Mutation rounds on a minibinder against (S)-2-hydroxypropylphosphonic acid epoxidase

The surface that the binder covered on (S)-2-hydroxypropylphosphonic acid epoxidase had two main parts: a helical patch of leucines edged by serines, and a set of strands carrying phenylalanines and isoleucines, with histidines and a glutamate nearby. In the 64-residue starting design, helices 1 and 2 lay against the helical patch and helix 3 reached the strands. The structures and binding outcomes described here all came from computation, not measurement.

Target sequence: MSESNQIGNKIKILRESKKLTVEELADRTSVNSQLIENIENGDVFPSLSPLMKISNVLGVRLGTFLDDNLSTKPILIKKGKSNKVMYFSGDEKNNNGSALDFYSLGAGKNDRHMEPFIIDVHTEDADFDLSSHEGEEFIYVLEGAVEIKYGKDTYIVNAEDSIYYDSIVPHHLHSFNNEKSKILAVIYSPFD

Starting binder sequence: RRELIRQIAEAAVKNGAFPLTSPLFRRAAALEYGFRSAQELKDFLEENADDYAQALLEALRALI

The two are predicted to dock like this:
Amino acid sequence: MSESNQIGNKIKILRESKKLTVEELADRTSVNSQLIENIENGDVFPSLSPLMKISNVLGVRLGTFLDDNLSTKPILIKKGKSNKVMYFSGDEKNNNGSALDFYSLGAGKNDRHMEPFIIDVHTEDADFDLSSHEGEEFIYVLEGAVEIKYGKDTYIVNAEDSIYYDSIVPHHLHSFNNEKSKILAVIYSPFD
Amino acid sequence: RRELIRQIAEAAVKNGAFPLTSPLFRRAAALEYGFRSAQELKDFLEENADDYAQALLEALRALI
């Protein structure tokens, strides 16, 4: 079965499970209905943009369509063997000016709704923009402490403490007292 | 060039396709960003690995 047929079949099954017609999916995604039909039939391999719109309406992550790994087994990551997200981070000796080093604990899990990371938090000069995005963040501090701006408030989270918040509220996580720390962060981004 | 690399990194992070290990993601991204093939996209990112790594970090930072 071609790659186009596999993706199209998954879209069709999910659309039908939600009792949507092709025209209804087209209306909700703003993707042309003929394009959706062609994708479902395996006649066209989709680019990212229509797939992201379709996945959002169908309530699944893009990986549901684009991961060719069918494993249902859990993802076991041993200490020190976490994902290679930092493989492309440049010069590790200098940390290349980055305040955060990310190590993914969820890469390889198909269809995941959570992004778990181990993050090394380095010191940085205090010139930052607040972030805001749909979703939720859970932060557990493994070593040291972090400071989090959250709306108009400031929180200090020490080792073995945690904080959980809505990401749509403007926020920024950074080092506390100019000292390095390590955290576990779990990011939930709905439908993306 | 750097804008394109930034867009690809943001898409990869948003869709959990980092560090760009999914062959199907590369094919869909190649179509989206005007590459002739998934391999051409992969080669482009490898030729620009430092810029791509920095763009990934910036996109990940924005999630936190």

Each round mutated the working design, meaning the best binder so far, and was compared with it.

Round 1. With E32F in helix 2 and R61S in helix 3, computed binding went down. Binder E32 had hydrogen-bonded to target S47 and the backbone of S49, while binder R61 had formed a salt bridge with target E124 and hydrogen bonds to H172 and the L173 backbone. The variant could not be placed reliably. Losing either polar network could have been responsible, and neither mutation was kept.

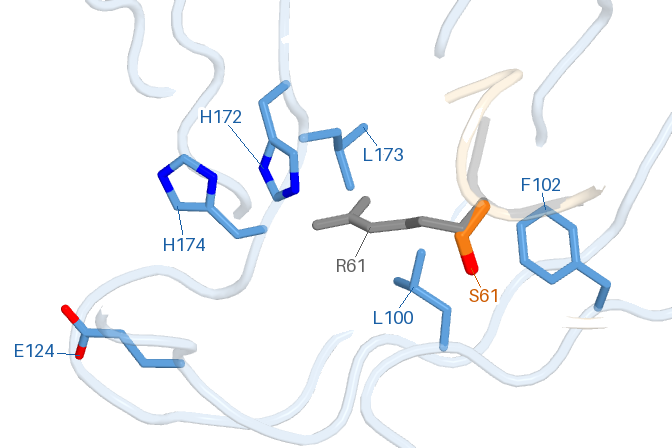
Binder R61S near target E124, H172 and L173, with the old side chain gray, the new one orange and target residues blue. Here and below, any dashes link polar atoms that lie close in one sampled model; the text follows the consensus of the predictions, so the two can differ.

Round 2. A53L and R61L, both in helix 3, left predicted affinity about level. Binder L53 rested on target F88 as the alanine had. Binder L61 kept the contact with target L100 but gave up the arginine's salt bridge and hydrogen bonds. Nonpolar packing may have compensated, including a new contact between binder Y33 and target L48. The working design stayed as it was.

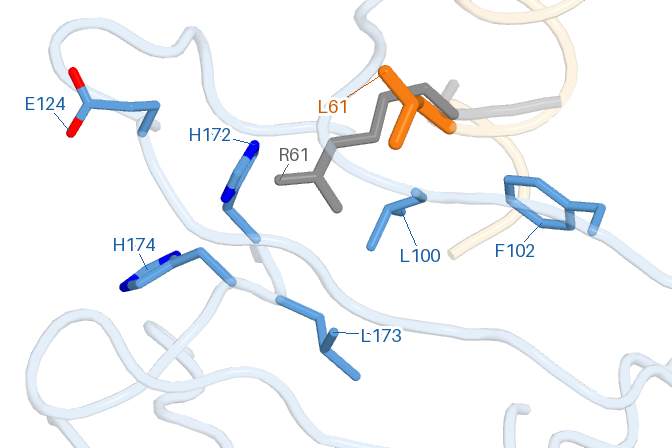
Binder R61L beside target L100, E124 and H172.

Round 3. P19Y and S22F, in the loop after helix 1, made no appreciable difference to computed binding. Binder P19 had touched target V85; the tyrosine also reached N83, Y87, S104 and A107 and hydrogen-bonded to the N83 backbone. Binder F22 lost the serine's hydrogen bond to the backbone of target L66 and only grazed the surface. The two effects may have cancelled, and the pair was set aside.

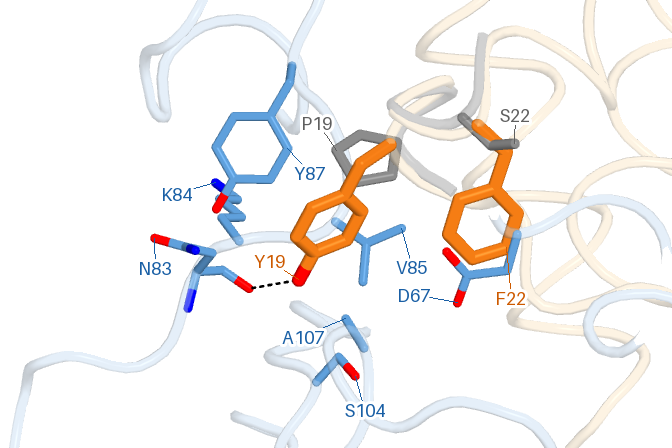
Binder P19Y and S22F with target D67, N83, V85, Y87 and A107.

Round 4. Predicted affinity held about steady with L57V and A62E in helix 3. The shorter valine lost the leucine's contact with target M86 and only brushed S98 and L100. Binder position 62 scarcely met target S131 and H133 as either alanine or glutamate, which suggested that little depended on that side chain. Neither mutation was carried forward.

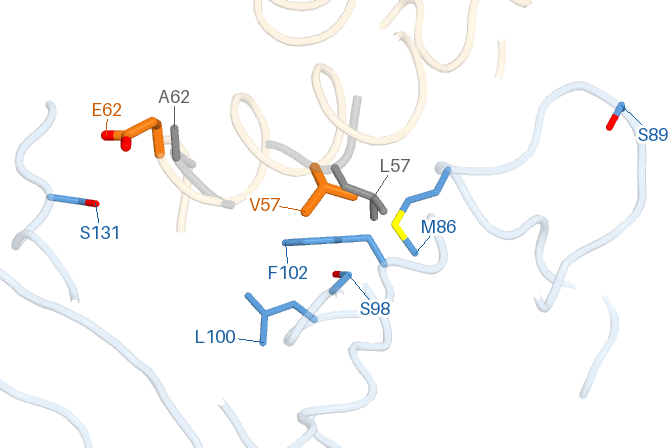
Binder L57V and A62E near target M86, S98, L100 and S131.

Round 5. A17M in the loop after helix 1 and L57R in helix 3 brought a large predicted gain. Binder A17 had made no consistent contact, whereas methionine lightly touched target G63 and L66. Binder position 57 moved from target M86 to N95 and S98, polar loop residues that plausibly suited arginine. Binder K14 also gained contact with target M52 and a backbone hydrogen bond to target R61. The credit could not be divided, and both mutations entered the working design.

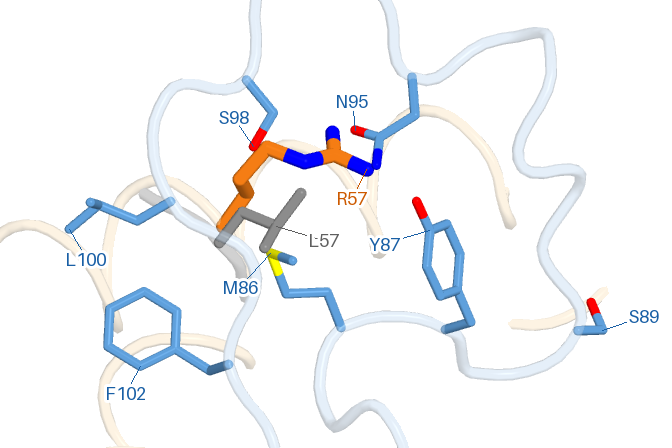
Binder L57R among target M86, N95 and S98.

Round 6. Computed binding went up with F18Y in the same loop and E32W in helix 2. Binder Y18 stayed on target V85 but left E115 and F117. Binder W32 traded the glutamate's hydrogen bonds for packing along target S47, L48, S49 and P50, and binder M17 settled against target G63 and N110. The broad indole ring or the better-seated methionine may have helped. This variant became the working design.

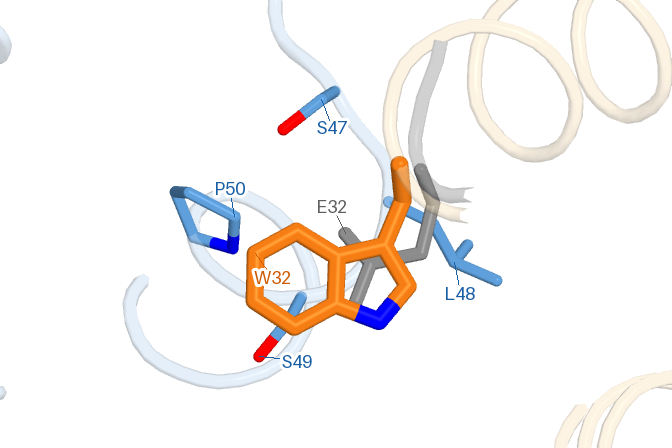
Binder E32W against target S47, L48, S49 and P50.

Round 7. After F25I in helix 2 and L63T in helix 3, predicted affinity fell sharply. Binder F25 had lain among target L48, L62 and L66, and binder L63 against target F117 and I187. No dependable pose emerged, but a smaller side chain at one site and a more polar one at the other probably weakened the hydrophobic packing. Both were dropped.

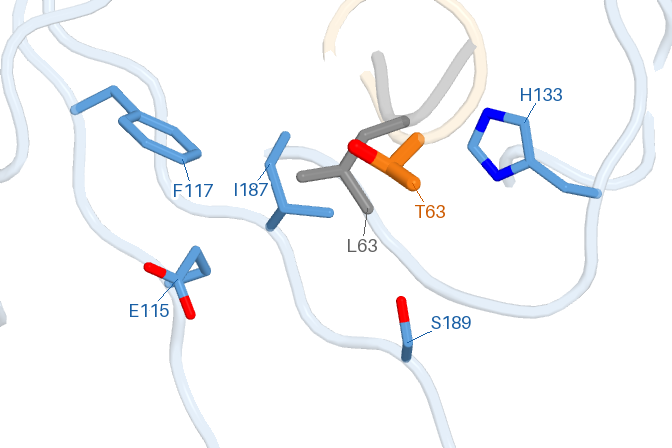
Binder L63T, overlaid on the working design's pose, near target F117, H133 and I187.

Round 8. The loop mutation M17L and the helix 2 reversion W32E produced a large predicted loss. Binder L17 touched target L62 in place of the methionine's G63, L66 and N110, and binder F25 lost its contact with target L62. Binder E32 hydrogen-bonded to target S47 and S49. The branched leucine may have fitted less well than the flexible methionine, although the pairing left this unproven. The working design kept M17 and W32.

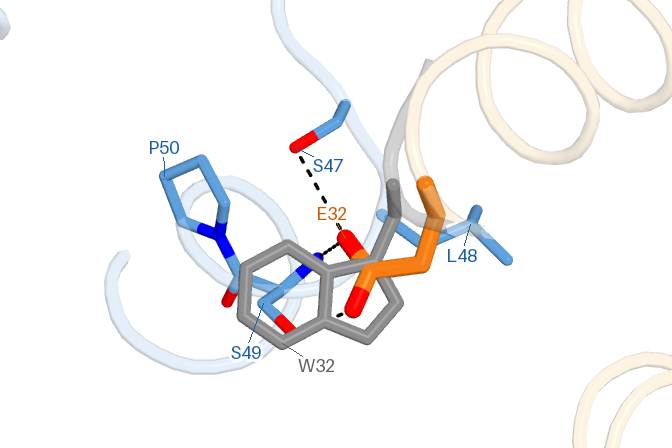
Binder W32E alongside target S47, L48, S49 and P50.

Round 9. A28V in helix 2 and L63F in helix 3 sent computed binding down. Binder V28 kept the backbone hydrogen bond with target L48 and added packing on F45, S47 and L66. Binder F63 added target E115 to the leucine's partners, F117 and I187. The contacts did not explain the decline, though extra bulk at an already snug site was one possibility. The pair was discarded.

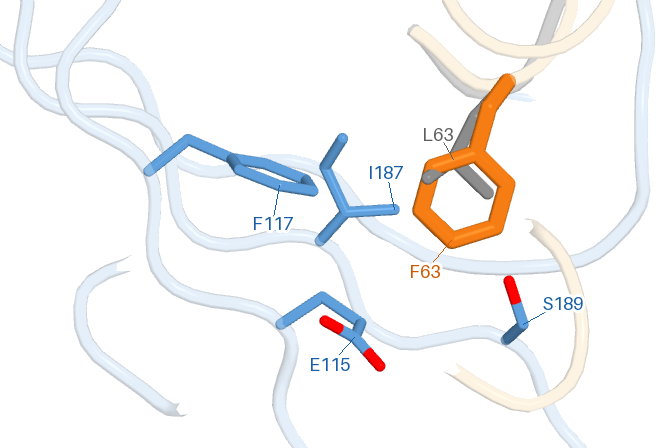
Binder L63F next to target E115, F117 and I187.

Round 10. Predicted affinity fell with L24G in helix 2 and I64F at the C terminus. Glycine gave up most of the leucine's packing on target E3, F45, L66 and D68, and it also tends to destabilize helices. Binder F64 spread well beyond target F102, reaching I119, I139, L173 and I187 among others. Any benefit of that packing may have been outweighed at binder position 24, and neither mutation was retained.

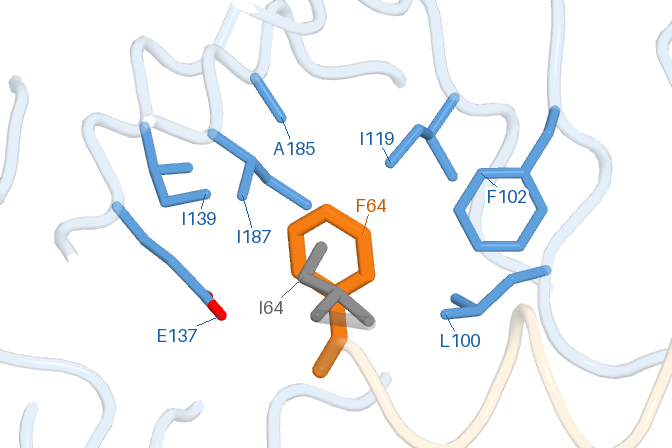
Binder I64F among target F102, I119, I139 and I187.

Round 11. L20I in the loop and W32N in helix 2 drove computed binding far down. Binder L20 had held no steady contact with the target, so the simpler inference was that asparagine could neither cover target S47 to P50 like tryptophan nor reach the serines like glutamate. With no trustworthy pose, an effect of isoleucine on the loop's shape also remained possible. The working design was unchanged.

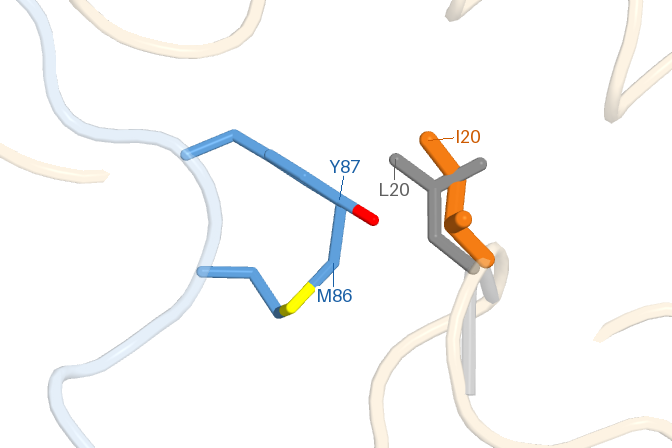
Binder L20I, superimposed on the working design's pose, near target M86 and Y87.

Round 12. L24V and A28Q, a turn apart in helix 2, gave a large predicted loss. Of the leucine's partners, binder V24 retained only target L66. Binder Q28 hydrogen-bonded to target E3, but the backbone bond with target L48 disappeared, and binder F25 came away from target L48 and L62. The longer glutamine may have pushed the helix off the leucine patch. Both mutations were left behind.

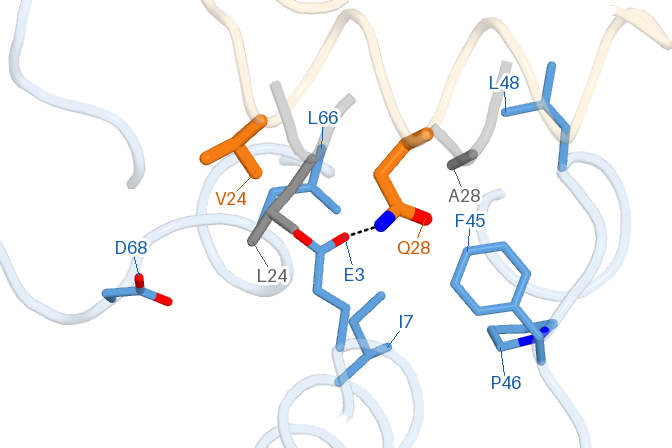
Binder A28Q and L24V with target E3, F45, L48 and L66.

Round 13. With F25E in helix 2 and L60D in helix 3, predicted affinity fell steeply. Binder F25 had occupied the target's leucine patch, and binder L60 had rested on target V85 and F102. The variant's placement was too uncertain to yield contacts. Burying a carboxylate against either nonpolar surface would be expected to cost hydration without supplying a charged partner. Neither was kept.

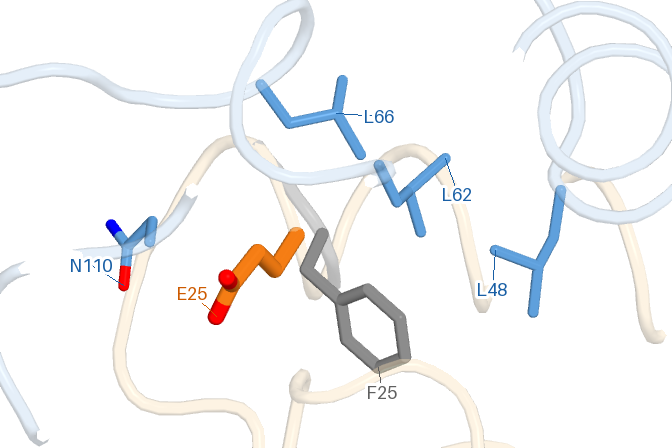
Binder F25E, laid over the working design's pose, facing target L48, L62 and L66.

Round 14. L20D in the loop and L56A in helix 3 resulted in a predicted loss. Both leucines had made little contact, whereas binder D20 met target F88 and binder A56 met target Y87. Meanwhile binder K14 lost target M52 and R61, and binder M17 lost target N110. The binder seemed to have shifted toward one target loop at the expense of more useful contacts, and the variant was set aside.

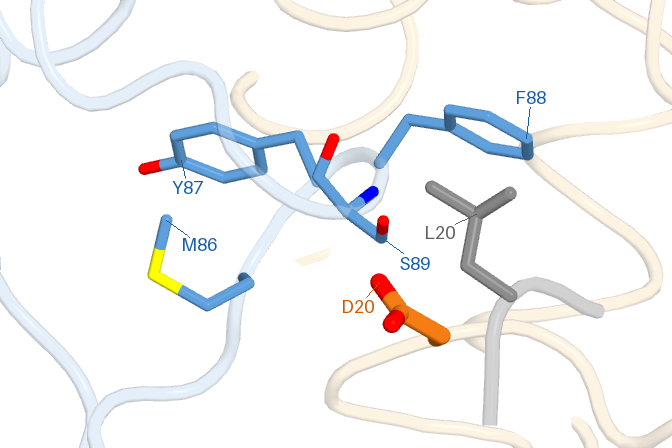
Binder L20D beside target M86, Y87, F88 and S89.

Round 15. R27Y and A28D, neighbors in helix 2, took computed binding sharply down. Binder R27 had formed a salt bridge with target E3, which tyrosine could not replace. Binder A28 had sat close enough to target L48 for their backbones to hydrogen-bond, probably leaving little room for a charged aspartate. No reliable pose was available to check either explanation, and the pair was dropped.

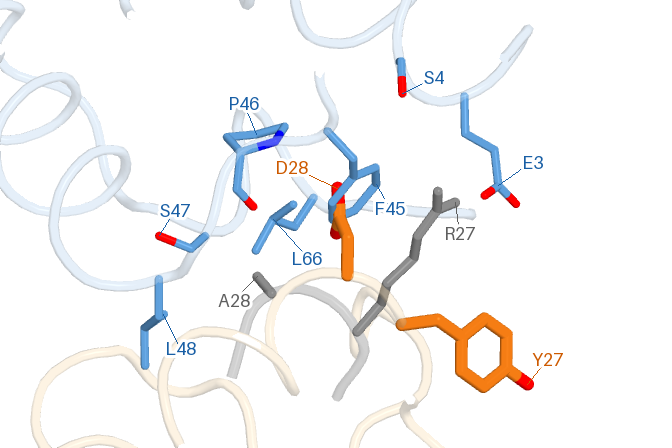
Binder A28D and R27Y, placed on the working design's pose, near target E3, F45 and L48.

Round 16. Predicted affinity fell after K14Y in helix 1 and R61L in helix 3. Binder Y14 stayed on target M52 but exchanged the hydrogen bond to target R61 for one to the D192 backbone. Binder L61 again kept only target L100. Because R61L had been tolerated alongside A53L in round 2, the cost could have come from the tyrosine, or from losing the arginine's network without compensation. The working design stood.

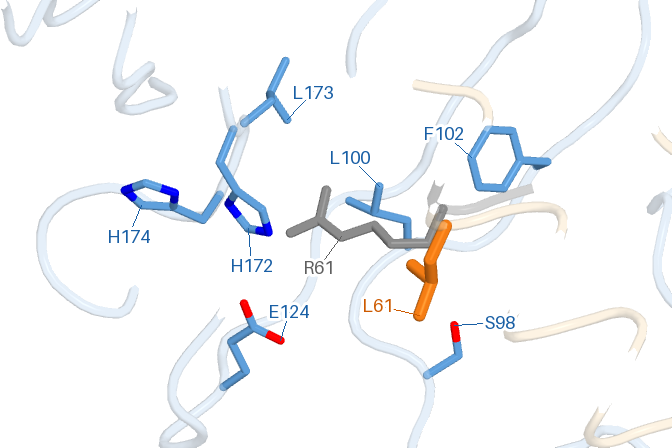
Binder R61L with target L100, E124, H172 and L173.

Round 17. A29V and W32E in helix 2 yielded a predicted gain. Binder V29, like the alanine, only brushed target L48. Binder E32 hydrogen-bonded to target S47 and the backbones of L48 and S49, at the start of a helix where exposed amide groups suit a carboxylate. Binder M17 added contact with target L62. Since W32E also appeared in round 8, that loss more likely came from M17L, though valine could have contributed here. Both mutations were kept.

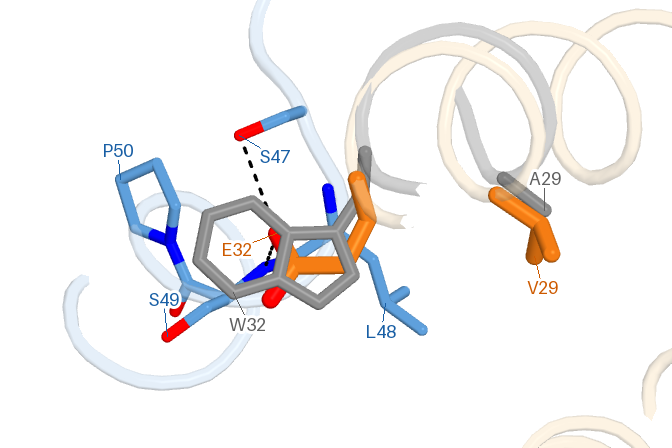
Binder W32E and A29V by target S47, L48, S49 and P50.

The round 17 variant was the best overall, with computed binding far above the start and a confidently predicted interface. It carried A17M, F18Y, A29V and L57R, with position 32 back at its original glutamate.

Final binder sequence: RRELIRQIAEAAVKNGMYPLTSPLFRRAVALEYGFRSAQELKDFLEENADDYAQALREALRALI

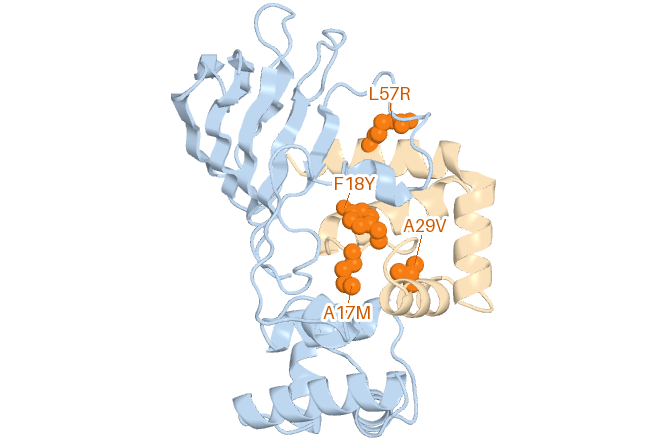
The final complex, with the target pale blue, the binder pale orange and side chains that differ from the start as orange spheres.

On the helical patch, the predictions favored a closely seated helix 2, with binder L24 and F25 on the target's leucines, binder R27 paired with target E3, and a small alanine at binder position 28 beside the target L48 backbone. Binder position 32 accepted either glutamate for hydrogen bonds or tryptophan for packing. In the preceding loop, flexible methionine was preferred at position 17.

Across the strands, the predictions favored aliphatic binder residues L60, L63 and I64 against target V85, F102, F117 and I187. Arginines at binder positions 57 and 61 suited the polar rim around target N94 and E124, although the latter arginine was replaceable in one setting. The predictions disfavored variants that shrank binder position 24 or 25, enlarged position 28, or put acidic or small polar groups on the hydrophobic patches, and added contacts alone did not ensure a predicted gain. Because all mutations came in pairs, each single-position preference remained an inference.